Changing a minibinder against a DUF4314 domain-containing protein

The target, a DUF4314 domain-containing protein from Bacillota, or possibly one domain of it: MTQERIEAMRRRYPPGTEVMLNSMEGESHMPPGLKGKVDMVDDAGQIHVNWENGSSLALVPGVDSFHITDLPRAERPKQQPSR

The starting binder, 64 residues long: MRRHIISLLRYIDFFREKGTFSPSVIRGIYRLLGEMGISEEAVRNMSDRELYRFLERIYRELMA

Backbone model:
């Protein structure tokens, strides 16, 4: 919702991030273990994924259960000293 | 439950707050509509406000 939250999500899920679905209730074509790659996080806070089964269903954090199977470079600050 | 309803509501709320759609939101809306079987061609000539009202109509239909 806020720009700050959106930026945080984009840092956590940059384009190319590999994710795996844990569960998506009510969507039988989206089984647990399905893999995909993040296309983008939009300004409304939905994580758009290109799933290996061809679906483009977005992930909604806090609603869908999923996890990162690949750690994107952008999640680690290159030269960002938070210390 | 239905992912379409959740996503629709988030885009509706975005417009209500911002008065417009950003480029990334437009891309997201087109992807959502494609999952629902609505081609980008069907909505590409809509203004942001027209698209918002279209999404609102779909949302109401799904909630009925």
């Amino acid at each position: 919702m806020t720009q700050e939250r959106i930026e945080a999500m984009r840092r956590r899920y940059p384009p190319g991030t590999e994710v795996m679905l844990n569960s998506m209730e009510g969507e039988s074509h989206m089984p647990p273990g399905l893999k995909g790659k993040v296309d983008m996080v939009d300004d409304a806070g939905q994580i758009h994924v290109n799933w290996e089964n061809g679906s483009s269903l977005a992930l909604v954090p806090g609603v869908d259960s999923f996890h990162i199977t690949d750690l994107p470079r952008a999640e680690r600050p290159k030269q960002q000293p938070s210390r | 439950m239905r992912r379409h309803i959740i996503s629709l509501l988030r885009y509706i709320d975005f417009f209500r707050e911002k008065g417009t759609f950003s480029p990334s939101v437009i891309r997201g809306i087109y992807r959502l509509l494609g999952e629902m079987g609505i081609s980008e061609e069907a909505v590409r000539n809509m203004s942001d406000r027209e698209l918002y009202r279209f999404l609102e109509r779909i949302y109401r239909e799904l909630m009925a």

The site spans target strands and loops. It includes an acidic stretch (D39, D42, D43), polar side chains (Q46, H48, N50) and nonpolar ones (M40, A44, L57, V60). The binder faces it with helices 1 and 2. All the complexes here are computer models, so every binding outcome is a prediction rather than a measurement. Each design changes the parent sequence, meaning the best binder so far.

1. The first change is S7→N in helix 1, where serine hydrogen-bonds to target Q46. Versus the parent sequence, the variant is predicted to bind tighter. Asparagine keeps that bond and adds others, from its own backbone to target Q46 and to the backbone of target A58. Its longer amide side chain probably bridges the site better. N7 is carried forward.

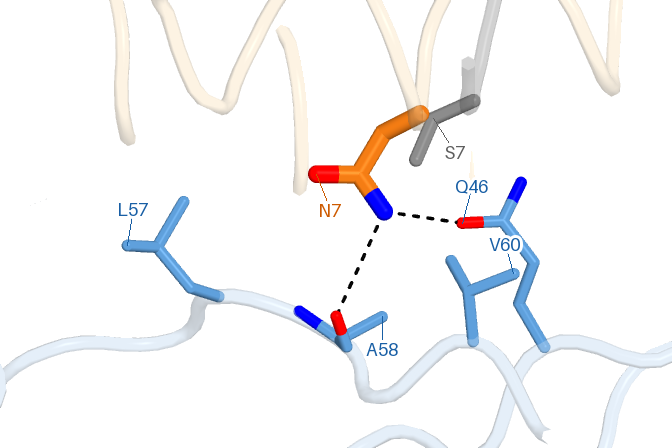
S7→N, with the old side chain in gray, the new one in orange, and target Q46, L57, A58 and V60 in blue. In every panel, a dashed line is a polar contact in that particular model; only those that persist from model to model count as bonds in the text.

2. This design combines F14→K in helix 1 and V25→Y in helix 2. Both original residues rest against target D43 and A44. In the model, the pair is highly unfavorable to binding. No reliable placement of the binder emerges. Lost ring contact or crowding by tyrosine could be responsible, and neither change is kept.

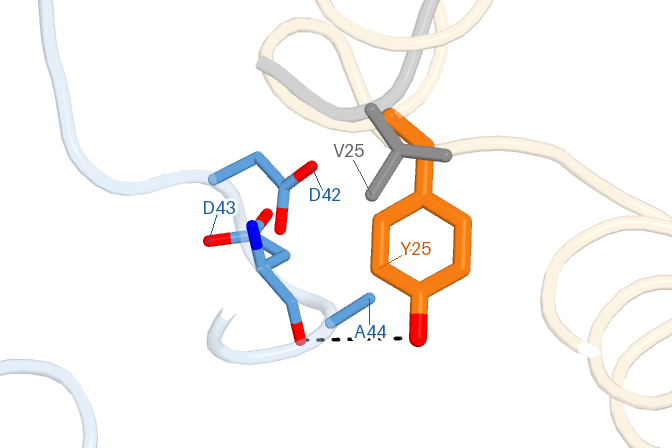
V25→Y beside target D42, D43 and A44.

3. Next come D13→R and F14→Y in helix 1. D13 has no lasting target contact, while F14 lies against target D43 and A44. Set against the parent sequence, the variant is predicted to be a much stronger binder. Y14 keeps the same partners and R13 stays free, while binder R3 and I6 gain contacts with target E25. The added positive charge may suit this acidic site, but the two effects cannot be separated. Both changes join the parent sequence.

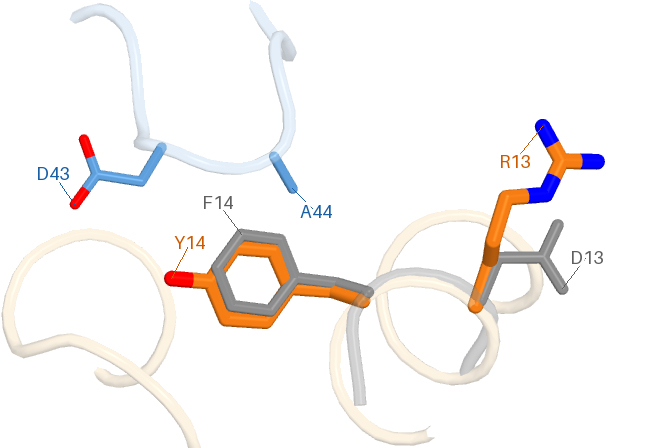
F14→Y and D13→R, with target D43 and A44.

4. N7→S is paired with R49→E. N7 hydrogen-bonds to target Q46 and A58, whereas R49, in helix 3, makes no regular contact. With these changes, predicted binding weakens sharply. The model cannot settle on a bound arrangement. Losing the amide and adding negative charge may both contribute.

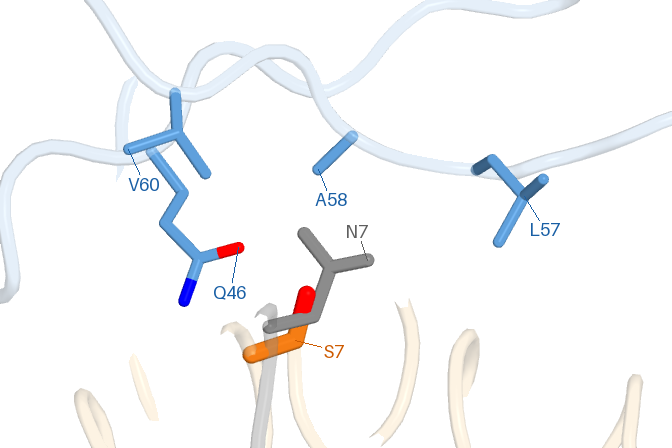
N7→S laid onto the earlier design's pose, with target Q46, L57, A58 and V60.

5. Here N7→I accompanies E35→S. N7 bonds to target Q46 and A58, while E35, in helix 2, lies along target S55, S56 and L57, hydrogen-bonding to S55 and the S56 backbone. Once both changes are made, the modeled interaction is severely undermined. I7 touches the same partners without hydrogen bonds, and S35 only grazes the target. Polar anchoring seems to be lost on both helices.

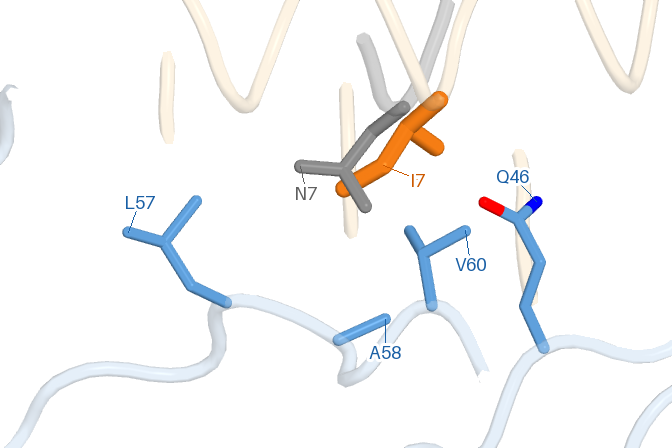
N7→I near target Q46, L57, A58 and V60.

6. This design makes N7→S, facing target Q46 and A58, and Y14→A, facing target D43 and A44. Compared with the parent sequence, it is expected to bind far more weakly. Serine holds target Q46 but loses A58, and alanine hardly reaches target A44. Both smaller side chains probably leave gaps.

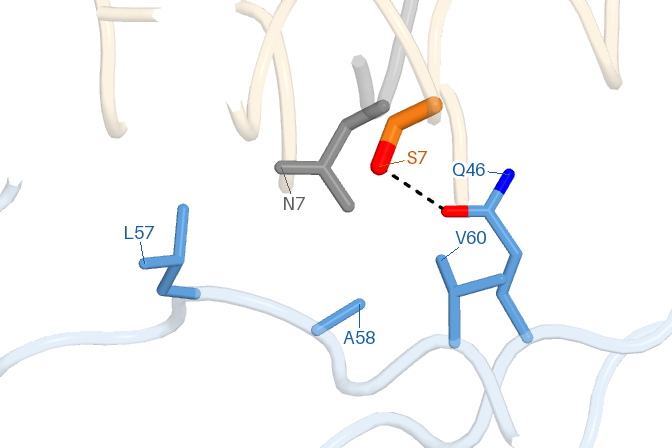
N7→S near target Q46, L57, A58 and V60.

7. E35→Y replaces the glutamate that bonds to target S55 and S56. The change appears unfavorable to predicted binding. Tyrosine leans on target L57 but forms neither hydrogen bond, suggesting that a ring's surface cannot make up for a well-placed carboxylate.

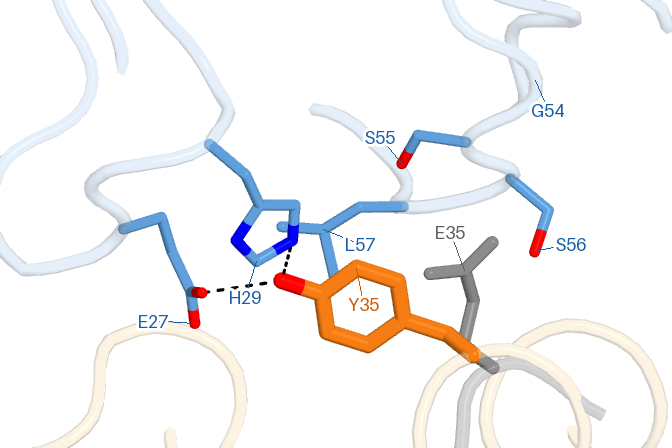
E35→Y with target E27, H29 and G54 through L57.

8. R2→K alters a loop residue that brushes target G26 and E27, and R10→T alters a helix 1 residue resting on target Q46. The variant is computed to be a weaker binder than the parent sequence. Yet T10 gains a hydrogen bond to target Q46 and contact with A44, while K2 still skims target G26. The contacts do not explain the result, though losing a positive charge might.

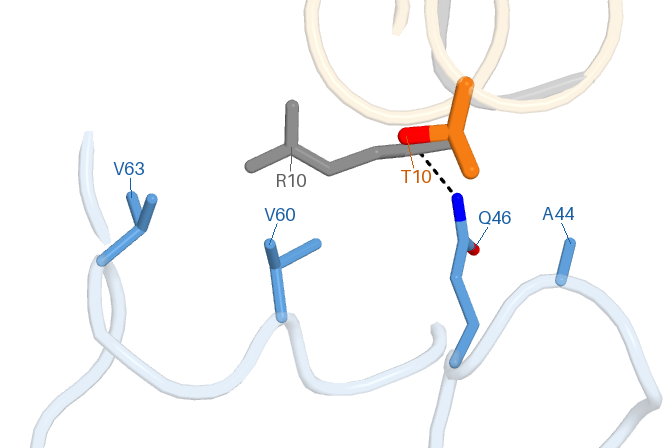
Binder R10→T with target A44, Q46, V60 and V63.

9. E35→G removes the side chain lying along target S55, S56 and L57. With glycine, modeled binding weakens greatly. Only a faint contact with target S56 remains at this position. The missing hydrogen bonds are a likely cause, and glycine may also loosen helix 2.

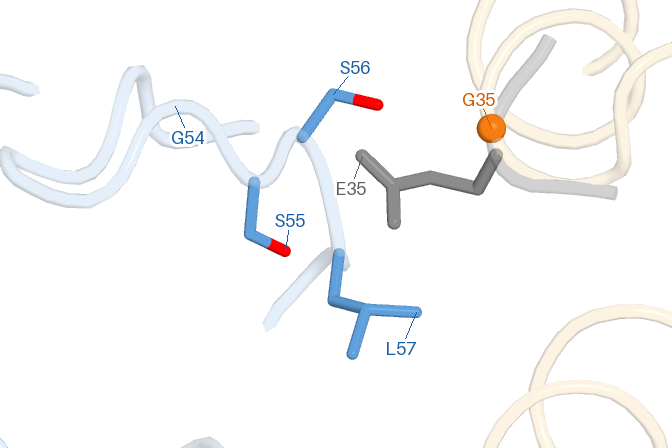
E35→G beside target G54 through L57.

10. R3→K and E35→D both preserve charge. R3 forms a salt bridge with target D64, bonds to the backbones of target E25 and A58, and touches target M24, S28 and L57. E35 bonds to target S55 and S56. Once the pair is introduced, the predicted interaction is badly undermined. The binder shifts, and neither new residue holds a contact. Reach and shape apparently matter beyond charge.

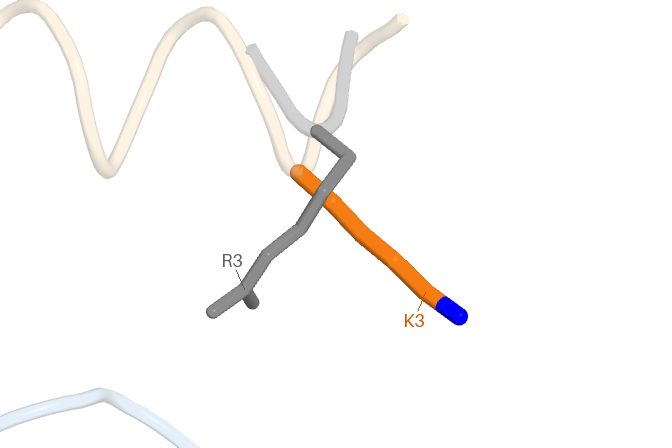
R3→K with the old binder laid onto the new pose and no target residue close enough to draw.

11. R27→L changes a helix 2 arginine that forms a salt bridge with target D39 and lies against target M40. Versus the parent sequence, the variant is predicted to bind more weakly. Leucine cannot pair with the acid and scarcely meets the methionine, so a long, positive side chain seems better suited here.

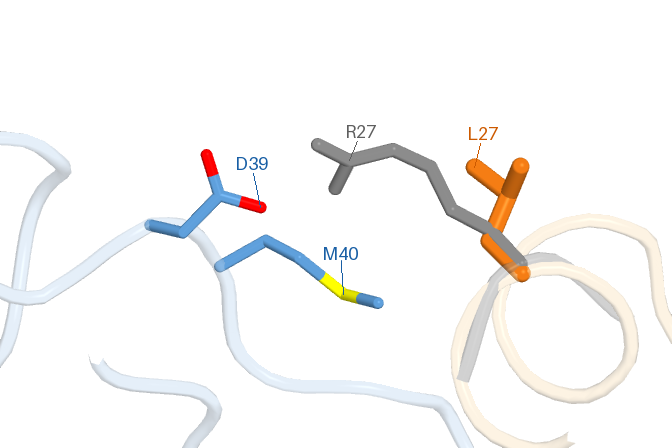
R27→L beside target D39 and M40.

12. S24→H replaces a helix 2 serine that touches target D42 and hydrogen-bonds to the side chain and backbone of target D43. The model finds this unfavorable to binding. Histidine contacts target M40 and D42 but loses the D43 bonds, probably because its ring cannot sit where the small hydroxyl does.

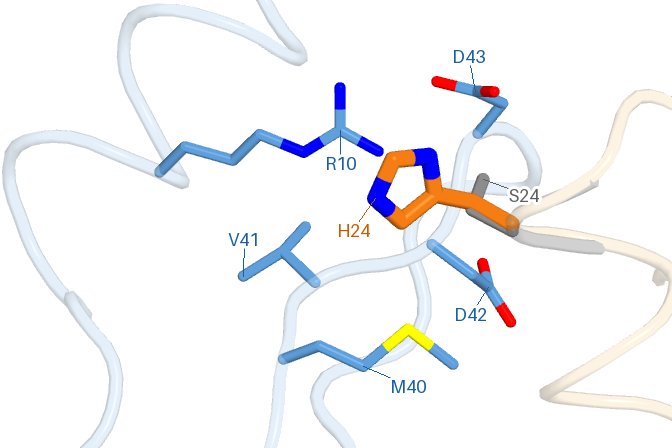
S24→H with target R10 and M40 through D43.

13. I6→K comes with E35→S. I6, in helix 1, rests against target E25 and V60, and E35 bonds to target S55 and S56. Set against the parent sequence, this is a much weaker predicted binder. K6 touches target V63 instead, and S35 hardly reaches target S56. Either loss of the original contacts could contribute.

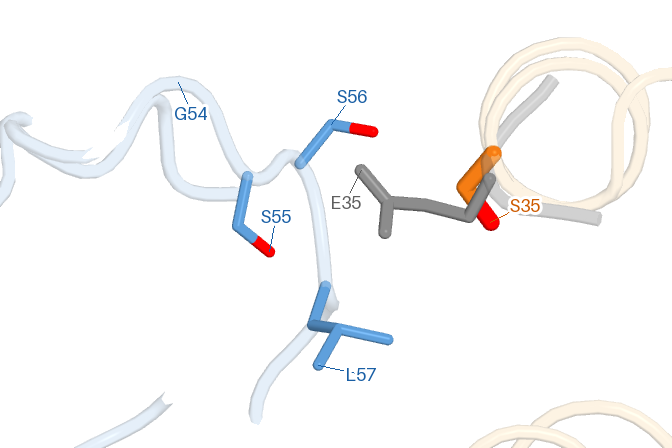
E35→S beside target G54 through L57.

14. N7→S is now made alone, at the residue bonded to target Q46 and A58. With serine, computed binding drops steeply. A bond to target Q46 survives, but the A58 bond goes, as do the contacts of binder R3 and I6 with target E25. Asparagine may therefore help position the start of helix 1.

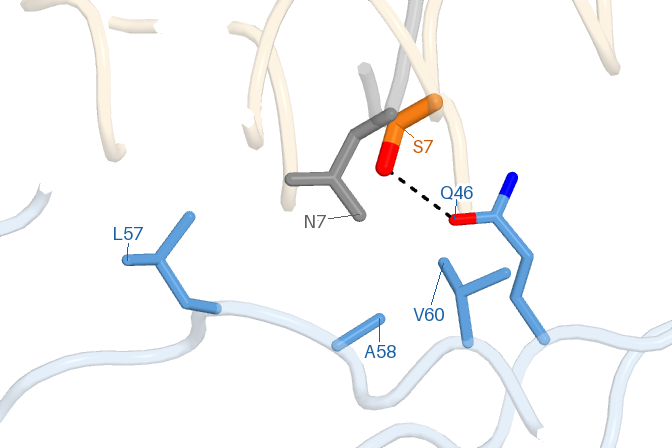
N7→S with target Q46, L57, A58 and V60.

15. This design joins E35→L, at the residue bonded to target S55 and S56, with E56→K, at a helix 3 position without lasting target contact. Once both are in place, the modeled interaction is greatly weakened. Leucine touches target S56 and L57 without hydrogen bonds, and binder K56 stays free. The lost carboxylate at position 35 is the likelier cause, though it is not isolated here.

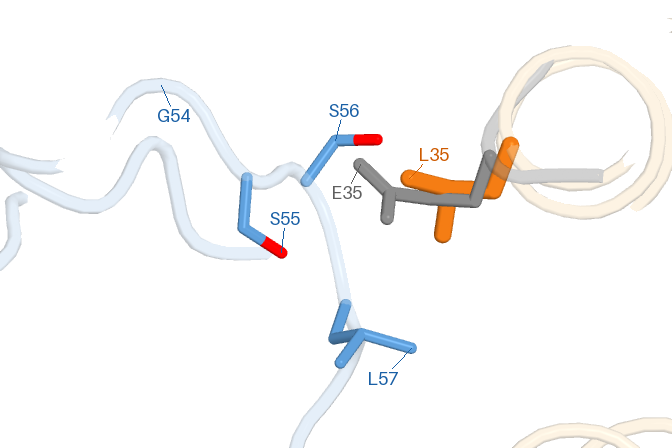
E35→L beside target G54 through L57.

16. V25→F enlarges the valine that sits against target D43 and A44. The change is predicted to be highly unfavorable to binding. No dependable complex emerges, as in the design containing V25→Y, which suggests that an aromatic ring has too little room here.

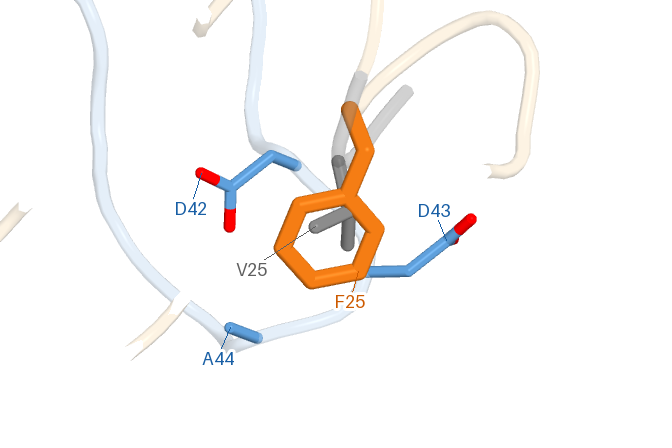
V25→F beside target D42, D43 and A44.

17. K18→T in helix 1 and N45→T in a loop alter residues with no regular target contact. Against the parent sequence, the variant is predicted to be a stronger binder. Neither threonine engages the target, so the contacts offer no explanation and neither can take the credit alone. Both are carried forward.

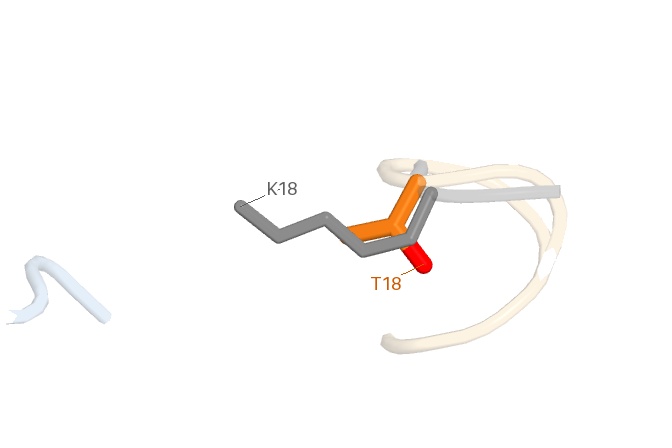
K18→T, with no target residue close enough to draw.

18. R27→W and R31→Y put aromatic rings on helix 2. In this parent sequence, R27 rests on target M40, while R31 forms a salt bridge with target D39 and hydrogen-bonds to target H48, N50 and the V49 backbone. With both changes, predicted binding weakens sharply. W27 only grazes target M40, and Y31 bonds to target D39 and touches M40 and H48. Losing the polar network of R31 probably contributes, as may the reduced positive charge.

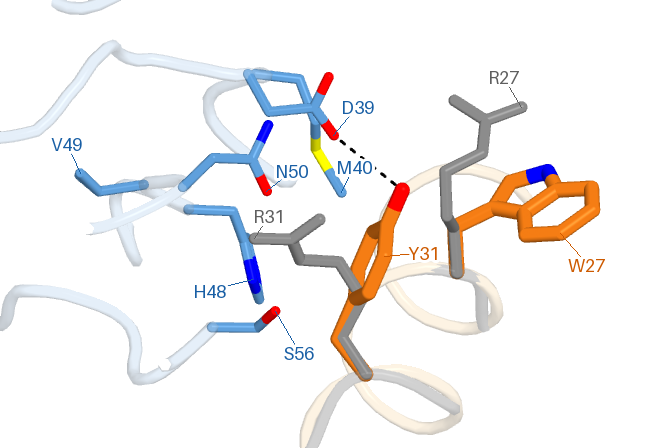
R31→Y and R27→W with target D39, M40, H48, V49, N50 and S56.

The best binder overall is design 17, which carries S7→N, D13→R, F14→Y, K18→T and N45→T. Its interface is modeled with confidence, and it is predicted to bind far better than the starting binder.

Its sequence: MRRHIINLLRYIRYFRETGTFSPSVIRGIYRLLGEMGISEEAVRTMSDRELYRFLERIYRELMA

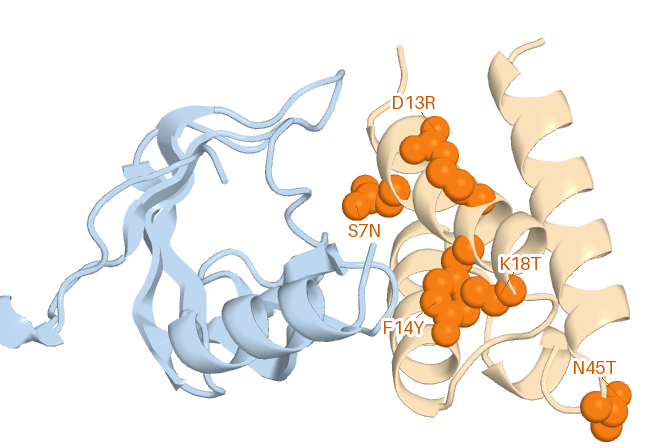
The whole final complex, with the target in pale blue, the binder in pale orange, and side chains that differ from the start as orange spheres.

For this target, the predictions favor precisely placed polar side chains on two helices. On helix 1, they favor asparagine at position 7 to link target Q46 and A58. Arginine at 3, reaching target D64, and an aromatic ring at 14, over target D43 and A44, also appear useful, though both are tested only in paired changes. Binder Y11 and S22 hydrogen-bond to the acidic stretch but are never varied.

On helix 2, the predictions favor a small hydroxyl at 24 for target D43, a compact valine at 25, arginine at 27 near target D39 and M40, and glutamate at 35 for target S55 and S56. Arginine at 31 probably anchors the binder around target D39, H48 and N50. The models disfavor bulky rings at 24 and 25 and nonpolar substitutes for the hydrogen-bonding side chains. Extra positive charge may help, but it does not appear to replace a side chain of the right length and chemistry.